# Interface edits in a minibinder against a PqqD family protein

The starting design is a largely helical, 94-residue minibinder, modelled with a short strand and two helices against the strands of its target, a PqqD family protein from Thermomonas sp. Every structure and every statement about binding here comes from computation, not experiment.

Target sequence: MEHRRLRRSPDALATQVDGDIMMLVLSTGMYHSLSGVAARIWEVLETPSTLDEISARIAEEYGVSLEQCRMDTQAFLADLSRAGLVDDFA

Starting design: MSSEEYFRPIRTEEEKRNFIRSLYRELRREIPDEELEPYREVMEREDAPLPELARAAYSFLRRLEELGLPDSEDAREAVELLRRFLERFFPEFR

Computed backbone of the complex, before any changes:
Amino acid sequence: MEHRRLRRSPDALATQVDGDIMMLVLSTGMYHSLSGVAARIWEVLETPSTLDEISARIAEEYGVSLEQCRMDTQAFLADLSRAGLVDDFA
Amino acid sequence: MSSEEYFRPIRTEEEKRNFIRSLYRELRREIPDEELEPYREVMEREDAPLPELARAAYSFLRRLEELGLPDSEDAREAVELLRRFLERFFPEFR
């Protein structure tokens, strides 16, 4: 996980609305929204990124401990992966 | 730890109303204000029934198409997302 680069899935159609991200996973037809820190993580993933890279940026921007941020970010990215919104960049 | 507060599926009628309204608020920036008159009352009313919102949203998207709008790539993505949403959940109002 920590060394793998993650990317926005090409199966996700998304647009930003007032700081939130509105999304459709094309293969499942499921609609989702991201807000707050989740929307910010999605913005970081405009560039394929590792867990450590994402966590460092989020921890700095939100002023929280890197260790707690990494744990929360890892759990959240697993949720996005299960929903089909994020996958491996290779 | 409230990742569910930050990442939610869109399922309930209230969530669907909010989805439509949010995309409308983004897209209304792409069109002259005088063109918004037919949609403003329904889209901005807190208690608008979901069928009324869906009908207004279809009409709004049709008007954008008639005007050759929107011009930006981001706004075209918002149109596609809203159109697919309406066709999925409200095909009867097409």

The binder's Y6, R8 and I10 form backbone hydrogen bonds with target S35, S33 and Y31, while binder F7 reaches a mostly hydrophobic patch around target L34, F76 and L80. On the binder's first helix, F19 meets target M22 and Y31, and R25 and R29 form salt bridges with target D18. The fourth helix runs across target T15, L13, L24 and Y31. Each variant is made from, and compared with, the current lead, initially this design.

## F85→Y

Binder F85, in the fourth helix, rests against target Y31 and hydrogen bonds to it through its backbone. With tyrosine here, predicted binding is weaker, and the edit is dropped. The variant cannot be placed confidently on the target, so its contacts are unknown; the added hydroxyl may be hard to accommodate.

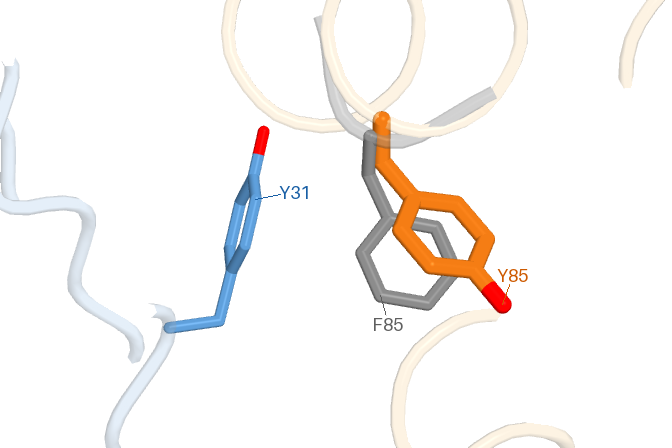
F85→Y is overlaid on the earlier pose beside target Y31, with the old side chain gray, the new one orange and target residues blue. Throughout, dashed lines are the polar contacts of just the one model drawn; some don't hold up in repeat predictions, and the text doesn't count them.

## I10→M

In the loop after the binder's strand, I10 pairs its backbone with target Y31 and lies against both Y31 and H32. Methionine makes the modelled interaction much weaker and is not kept. No reliable pose emerges, but isoleucine's β-branched shape plausibly steadies this backbone in a way that flexible methionine cannot.

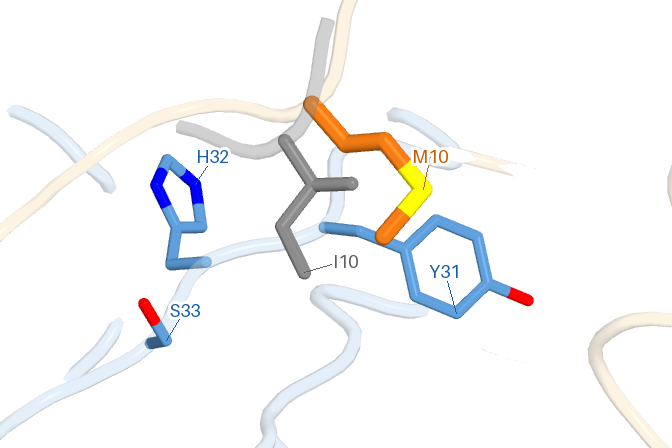
I10→M is shown with target Y31, H32 and S33.

## E77→V

Binder E77, on the fourth helix, only grazes target A14. Predicted binding is stronger with valine, and this variant becomes the current lead. V77 meets target L13, and binder L81 gains target A14 and T15, although binder L81 and R84 lose their links to target Y31. A small nonpolar side chain probably suits this hydrophobic stretch better than a carboxylate.

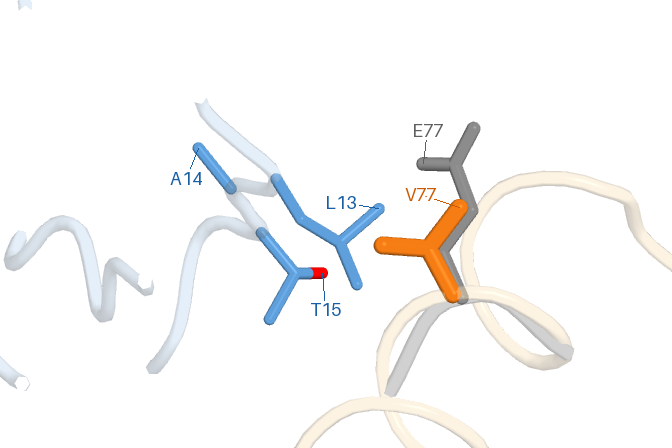
E77→V is shown with target L13, A14 and T15.

## R25→E

This edit reverses the charge of binder R25, a first-helix partner of target D18. The modelled interaction gets weaker, so arginine stays. E25 finds no lasting contact, binder R29 also loses its salt bridge to D18, and binder E26 leaves target V17. Repulsion between the acidic groups likely loosens this part of the interface.

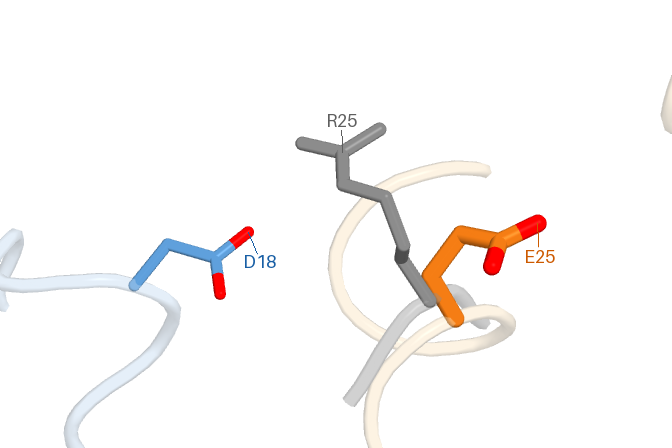
R25→E appears beside target D18.

## D74→N

Binder D74, in the fourth helix, makes only marginal contact with target T15. Its neutral counterpart, asparagine, gives stronger predicted binding and is carried forward. N74 lies against target T15 and Q16, hydrogen bonding to T15 through both backbone and side chain, and also to the backbone of Q16. Binder V77 gains target A14 and T15, binder L23 gains target M22, and binder L81 loses A14. The likely advantage is that an amide can donate hydrogen bonds as well as accept them.

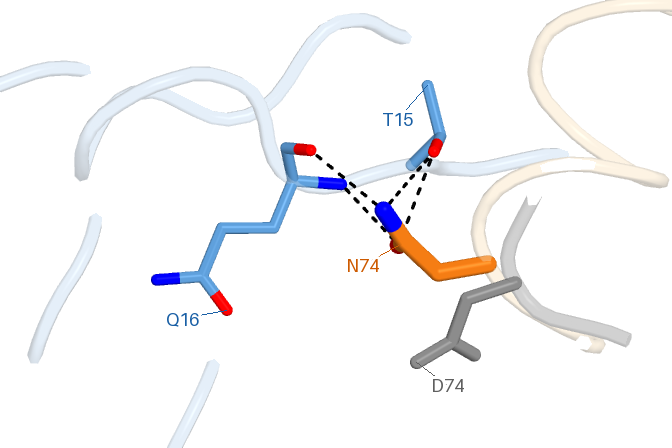
D74→N is shown with target T15 and Q16.

## R11→E/L81→I

Binder R11 is a loop residue that brushes target M30, while L81, in the fourth helix, contacts target L13, T15, M22, M23 and L24. Together the edits make the modelled interaction stronger, and both enter the current lead.

E11 remains peripheral. I81 keeps L13 and T15 but trades the others for target A14 and Y31. Binder R84 recovers its hydrogen bond to Y31 and binder S22 reaches target M22, while binder E5 loses a hydrogen bond to target S35. The repacking suggests isoleucine fits well, but neither edit can be credited separately.

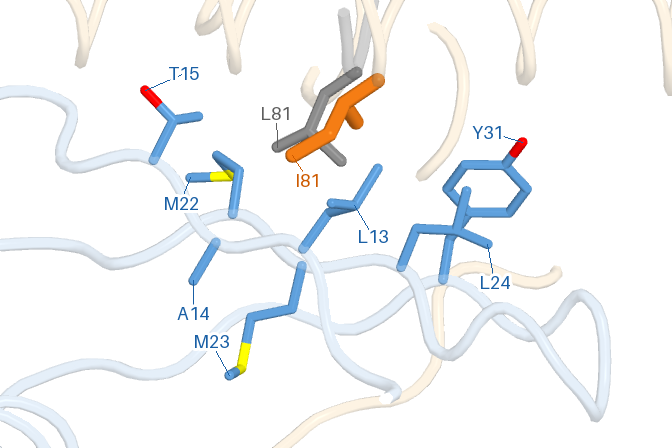
L81→I is shown among target L13, A14, T15, M22, M23, L24 and Y31.

## F7→L

From the binder's strand, F7 touches target H32, L34, F76, D79, L80, A83 and L85. Leucine leaves predicted binding about the same and is not adopted. L7 no longer reaches F76, A83 or L85, and binder Y6 loses target V37, suggesting that these contacts add little.

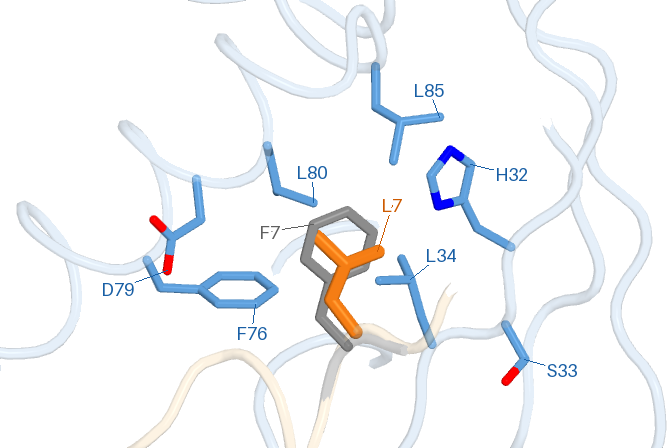
F7→L is shown with target residues including H32, L34, F76 and L80.

## E37→D

Binder E37, in the second helix, has no persistent partner on the target. Shortening it to aspartate leaves the modelled interaction essentially unchanged, and the current lead stands. Binder M1 picks up target F76, but D37 stays off the interface with the same charge, which probably explains the tolerance.

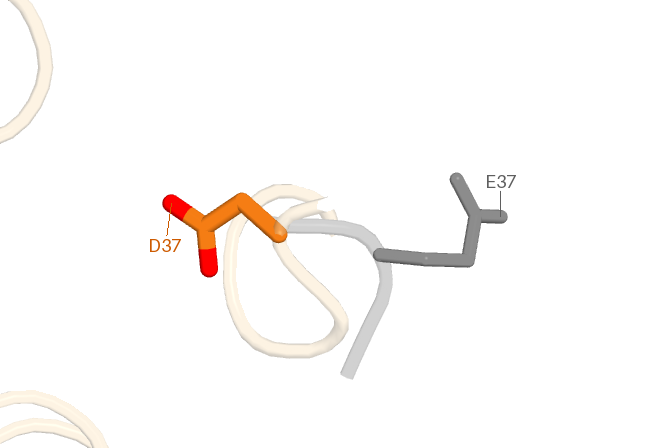
E37→D is shown with no target residue near enough to draw.

## P70→E

Binder P70 lies in a loop and does not engage the target. Predicted binding is similar with glutamate, and the edit is not retained. E70 likewise finds no partner, and the loop apparently manages without proline's rigidity.

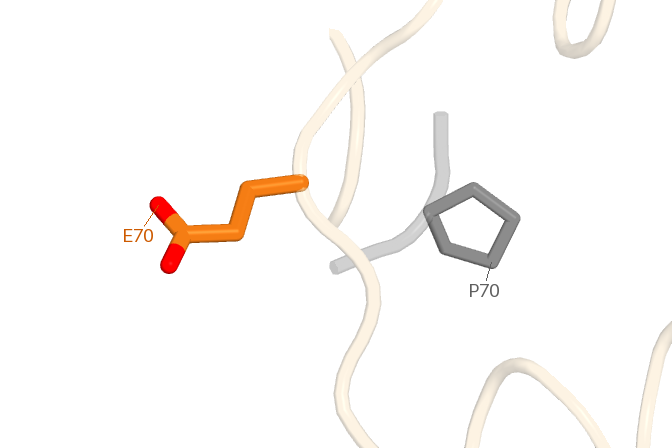
P70→E is shown with the old binder overlaid on the new pose and no target residue in range.

## F7→L/P70→E

This variant combines the edit at binder F7, in the patch around target L34 and L80, with that at the noncontacting P70. The modelled interaction holds about level, so the current lead is kept. L7 again touches target H32, L34, D79 and L80, E70 remains free, and binder V77 regains target L13. The pair behaves much as each edit does alone.

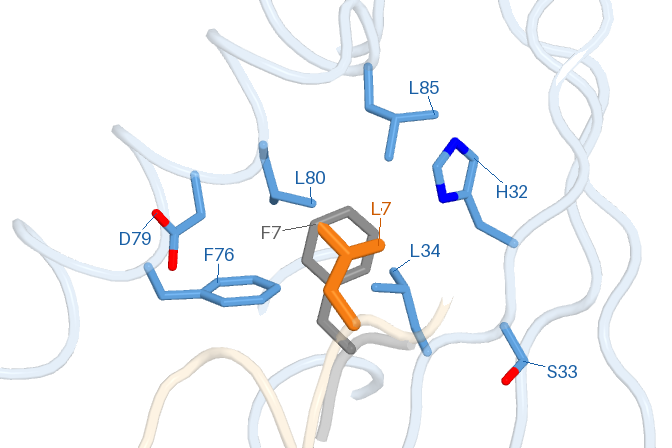
The F7→L edit of this pair appears with target residues including H32, L34, D79 and L80.

## F7→L/E37→D

Here the same replacement of binder F7 in the hydrophobic patch accompanies the edit at E37, outside the interface. Predicted binding is much weaker, and the pair is discarded. L7 makes the same contacts as when introduced alone and D37 makes none, yet binder Y6, S22 and R25 lose their respective links to target V37, M22 and D18. Contacts at the edited sites do not explain why two tolerated edits fare so poorly together.

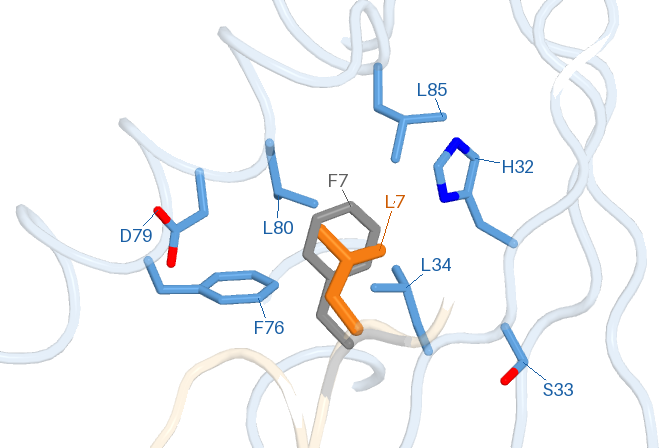
F7→L in this variant is drawn with target residues including H32, L34, F76 and L85.

## E26→R/N74→R

Binder E26 rests on target V17 from the first helix, and binder N74 hydrogen bonds to target T15 and Q16. With arginine at both, the modelled interaction gets far weaker, and neither is kept. R26 still meets V17 but forms no salt bridge with nearby target D18. R74 merely skims T15, and binder V77 and Y6 lose target T15 and V37, respectively. Losing asparagine's hydrogen bonds is a plausible cause, though the edits are not separated.

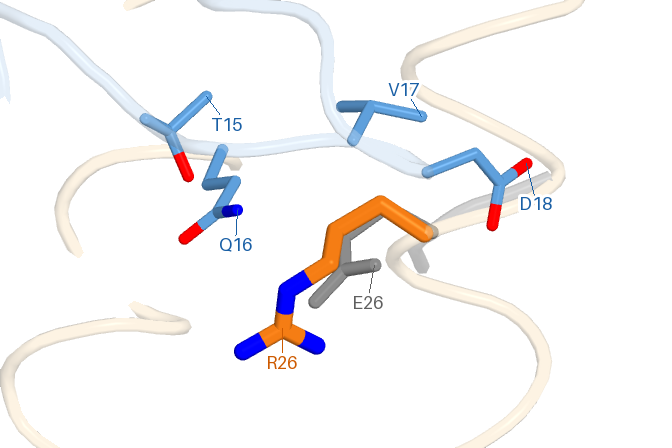
E26→R is shown with target T15, Q16, V17 and D18.

## E80→D/R84→F

On the binder's fourth helix, E80 lightly touches target L13, while R84 lies against target L24 and L26 and hydrogen bonds through its backbone to target Y31. Much weaker predicted binding rules this pair out. D80 remains marginal, and F84 keeps L24 and the hydrogen bond but exchanges L26 for L13. Binder R88 gains packing with target G29, whereas binder I10, S22 and N74 lose theirs with target H32, M22 and Q16. A rigid ring may shift the helix, or aspartate may destabilize it; either edit could be responsible.

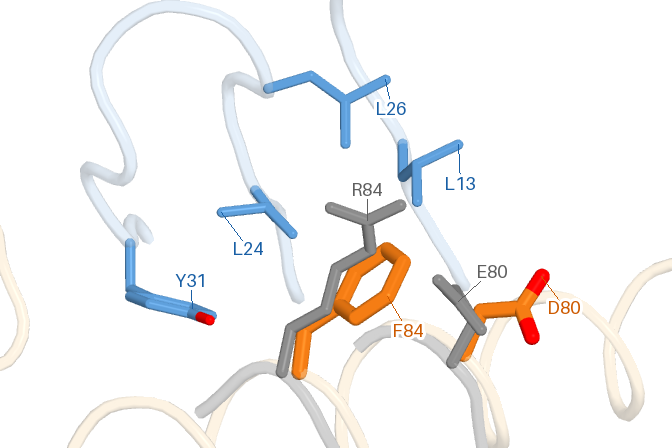
E80→D and R84→F are shown with target L13, L24, L26 and Y31.

## Y6→H

In the binder's N-terminal loop, Y6 pairs its backbone with target S35 and covers target G36 and V37. Histidine makes no appreciable difference to predicted binding, so tyrosine stays. H6 keeps the backbone pairing and turns to S35, hydrogen bonding to its side chain and backbone. These polar contacts may offset the lost packing.

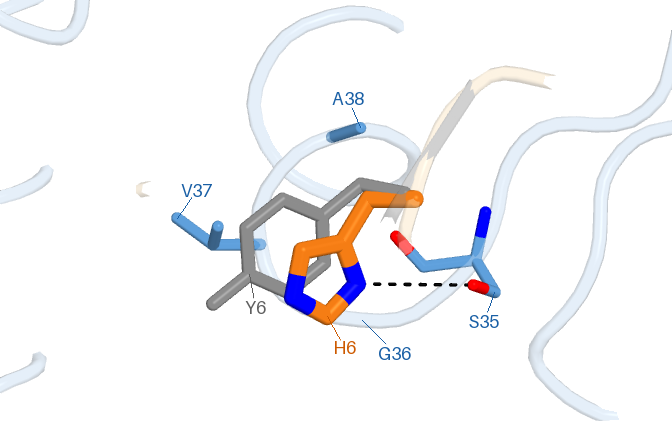
Y6→H is shown with target S35, G36, V37 and A38.

## S3→Q

Binder S3, in the same loop, touches and hydrogen bonds to target D79. The modelled interaction is about as strong with glutamine, which is not carried forward. Q3 only brushes target D72, A75 and D79, while binder E5 regains its backbone hydrogen bond to target S35. The serine's bond thus seems minor or replaceable.

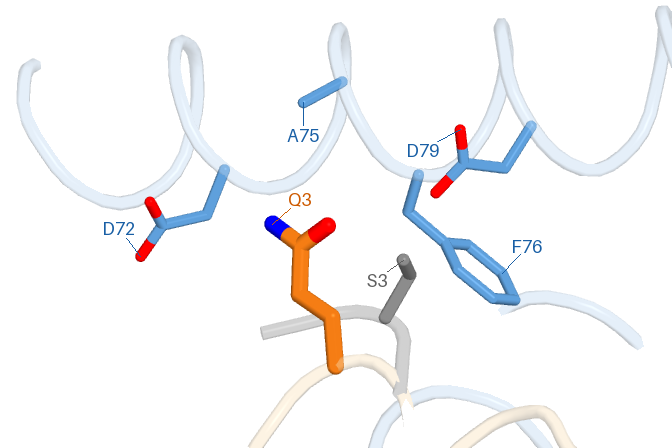
S3→Q is shown with target D72, A75, F76 and D79.

## P9→N/L23→A

Binder P9, in the strand, grazes target M30, Y31 and H32, and binder L23, in the first helix, contacts target M22. Replacing both makes predicted binding far weaker, and the current lead is retained. The pose is too uncertain to assign contacts. Removing proline may loosen the strand and alanine may leave a cavity, but their effects cannot be told apart.

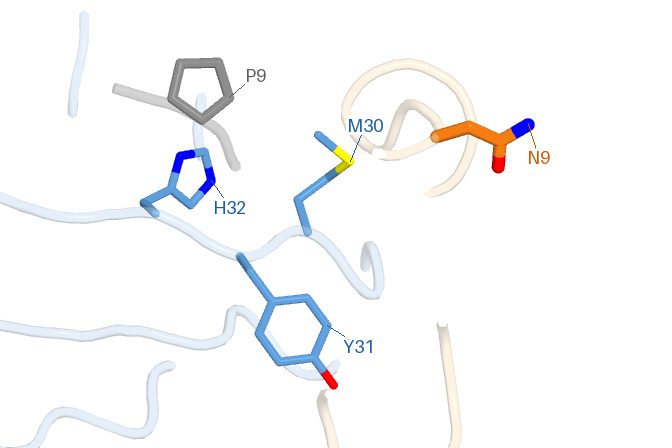
P9→N is overlaid on the earlier pose beside target M30, Y31 and H32.

## F7→G

Glycine removes the whole side chain of binder F7 from the patch around target L34, F76 and L80. Predicted binding stays about the same, and the edit is not taken up. G7 makes only a backbone hydrogen bond to target H32. Binder Y6 leaves target S35 and V37 for F76, binder P9 settles against target M30 and H32, and binder S3 loses its bond to target D79. The neighbours may compensate by rearranging, or the ring may matter less than its contacts imply.

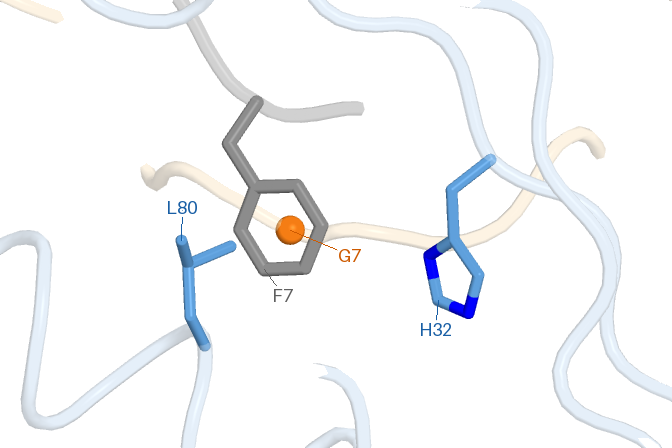
F7→G is shown near target H32 and L80, with the old binder overlaid on the new pose.

## Y6→Q

Glutamine replaces binder Y6, which sits over target G36 and V37 and pairs with the backbone of target S35. The modelled interaction is effectively unchanged, and the current lead stands. Q6 preserves the pairing, lies against S35 and G36, and hydrogen bonds to the backbone of target V37 and A38; binder R88 also gains packing with target G29. As with histidine, polar contacts appear able to stand in for tyrosine's packing.

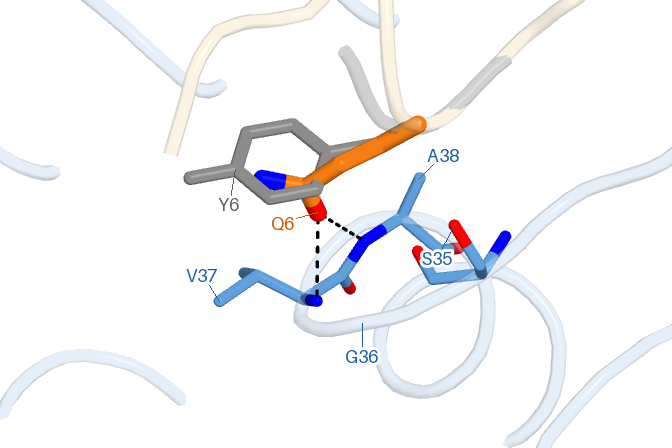
Y6→Q is shown with target S35, G36, V37 and A38.

## The final design: R11→E/D74→N/E77→V/L81→I

The best design overall carries R11→E, D74→N, E77→V and L81→I. Its interface is modelled with confidence, and its predicted binding is much stronger than that of the starting design.

Final design: MSSEEYFRPIETEEEKRNFIRSLYRELRREIPDEELEPYREVMEREDAPLPELARAAYSFLRRLEELGLPDSENARVAVEILRRFLERFFPEFR

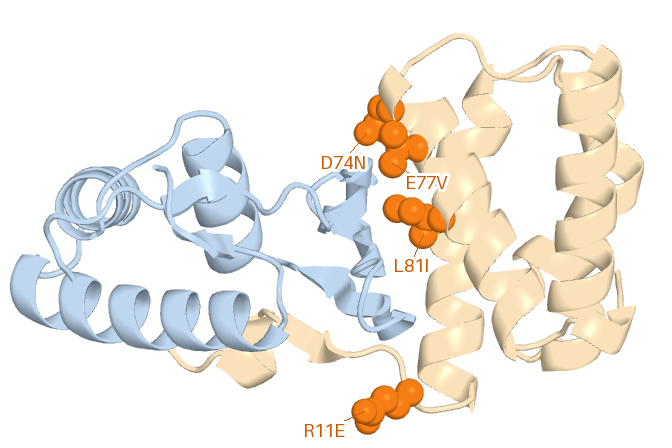
The final complex is shown with the target pale blue, the binder pale orange and the side chains that differ from the start as orange spheres.

The predictions favor a fourth helix fitted closely to the target strand from L13 to Q16. On the binder, this means a hydrogen-bonding amide at 74, a small hydrophobic residue at 77 and an aliphatic one at 81, where isoleucine is supported only together with E11. Around target Y31, they favor keeping binder I10 over methionine and F85 over tyrosine. Opposite target D18, they favor the positive pair of binder R25 and R29, with no acid at 25.

Binder positions 3, 6, 7, 37 and 70 tolerate the single edits tried, so even an extensively contacting side chain need not carry the predicted binding. Tolerated edits do not always combine safely, however, as F7→L/E37→D shows. The predictions also argue against E26→R/N74→R, E80→D/R84→F and P9→N/L23→A, each of which alters residues facing the target's strands, where this interface appears to draw most of its modelled strength.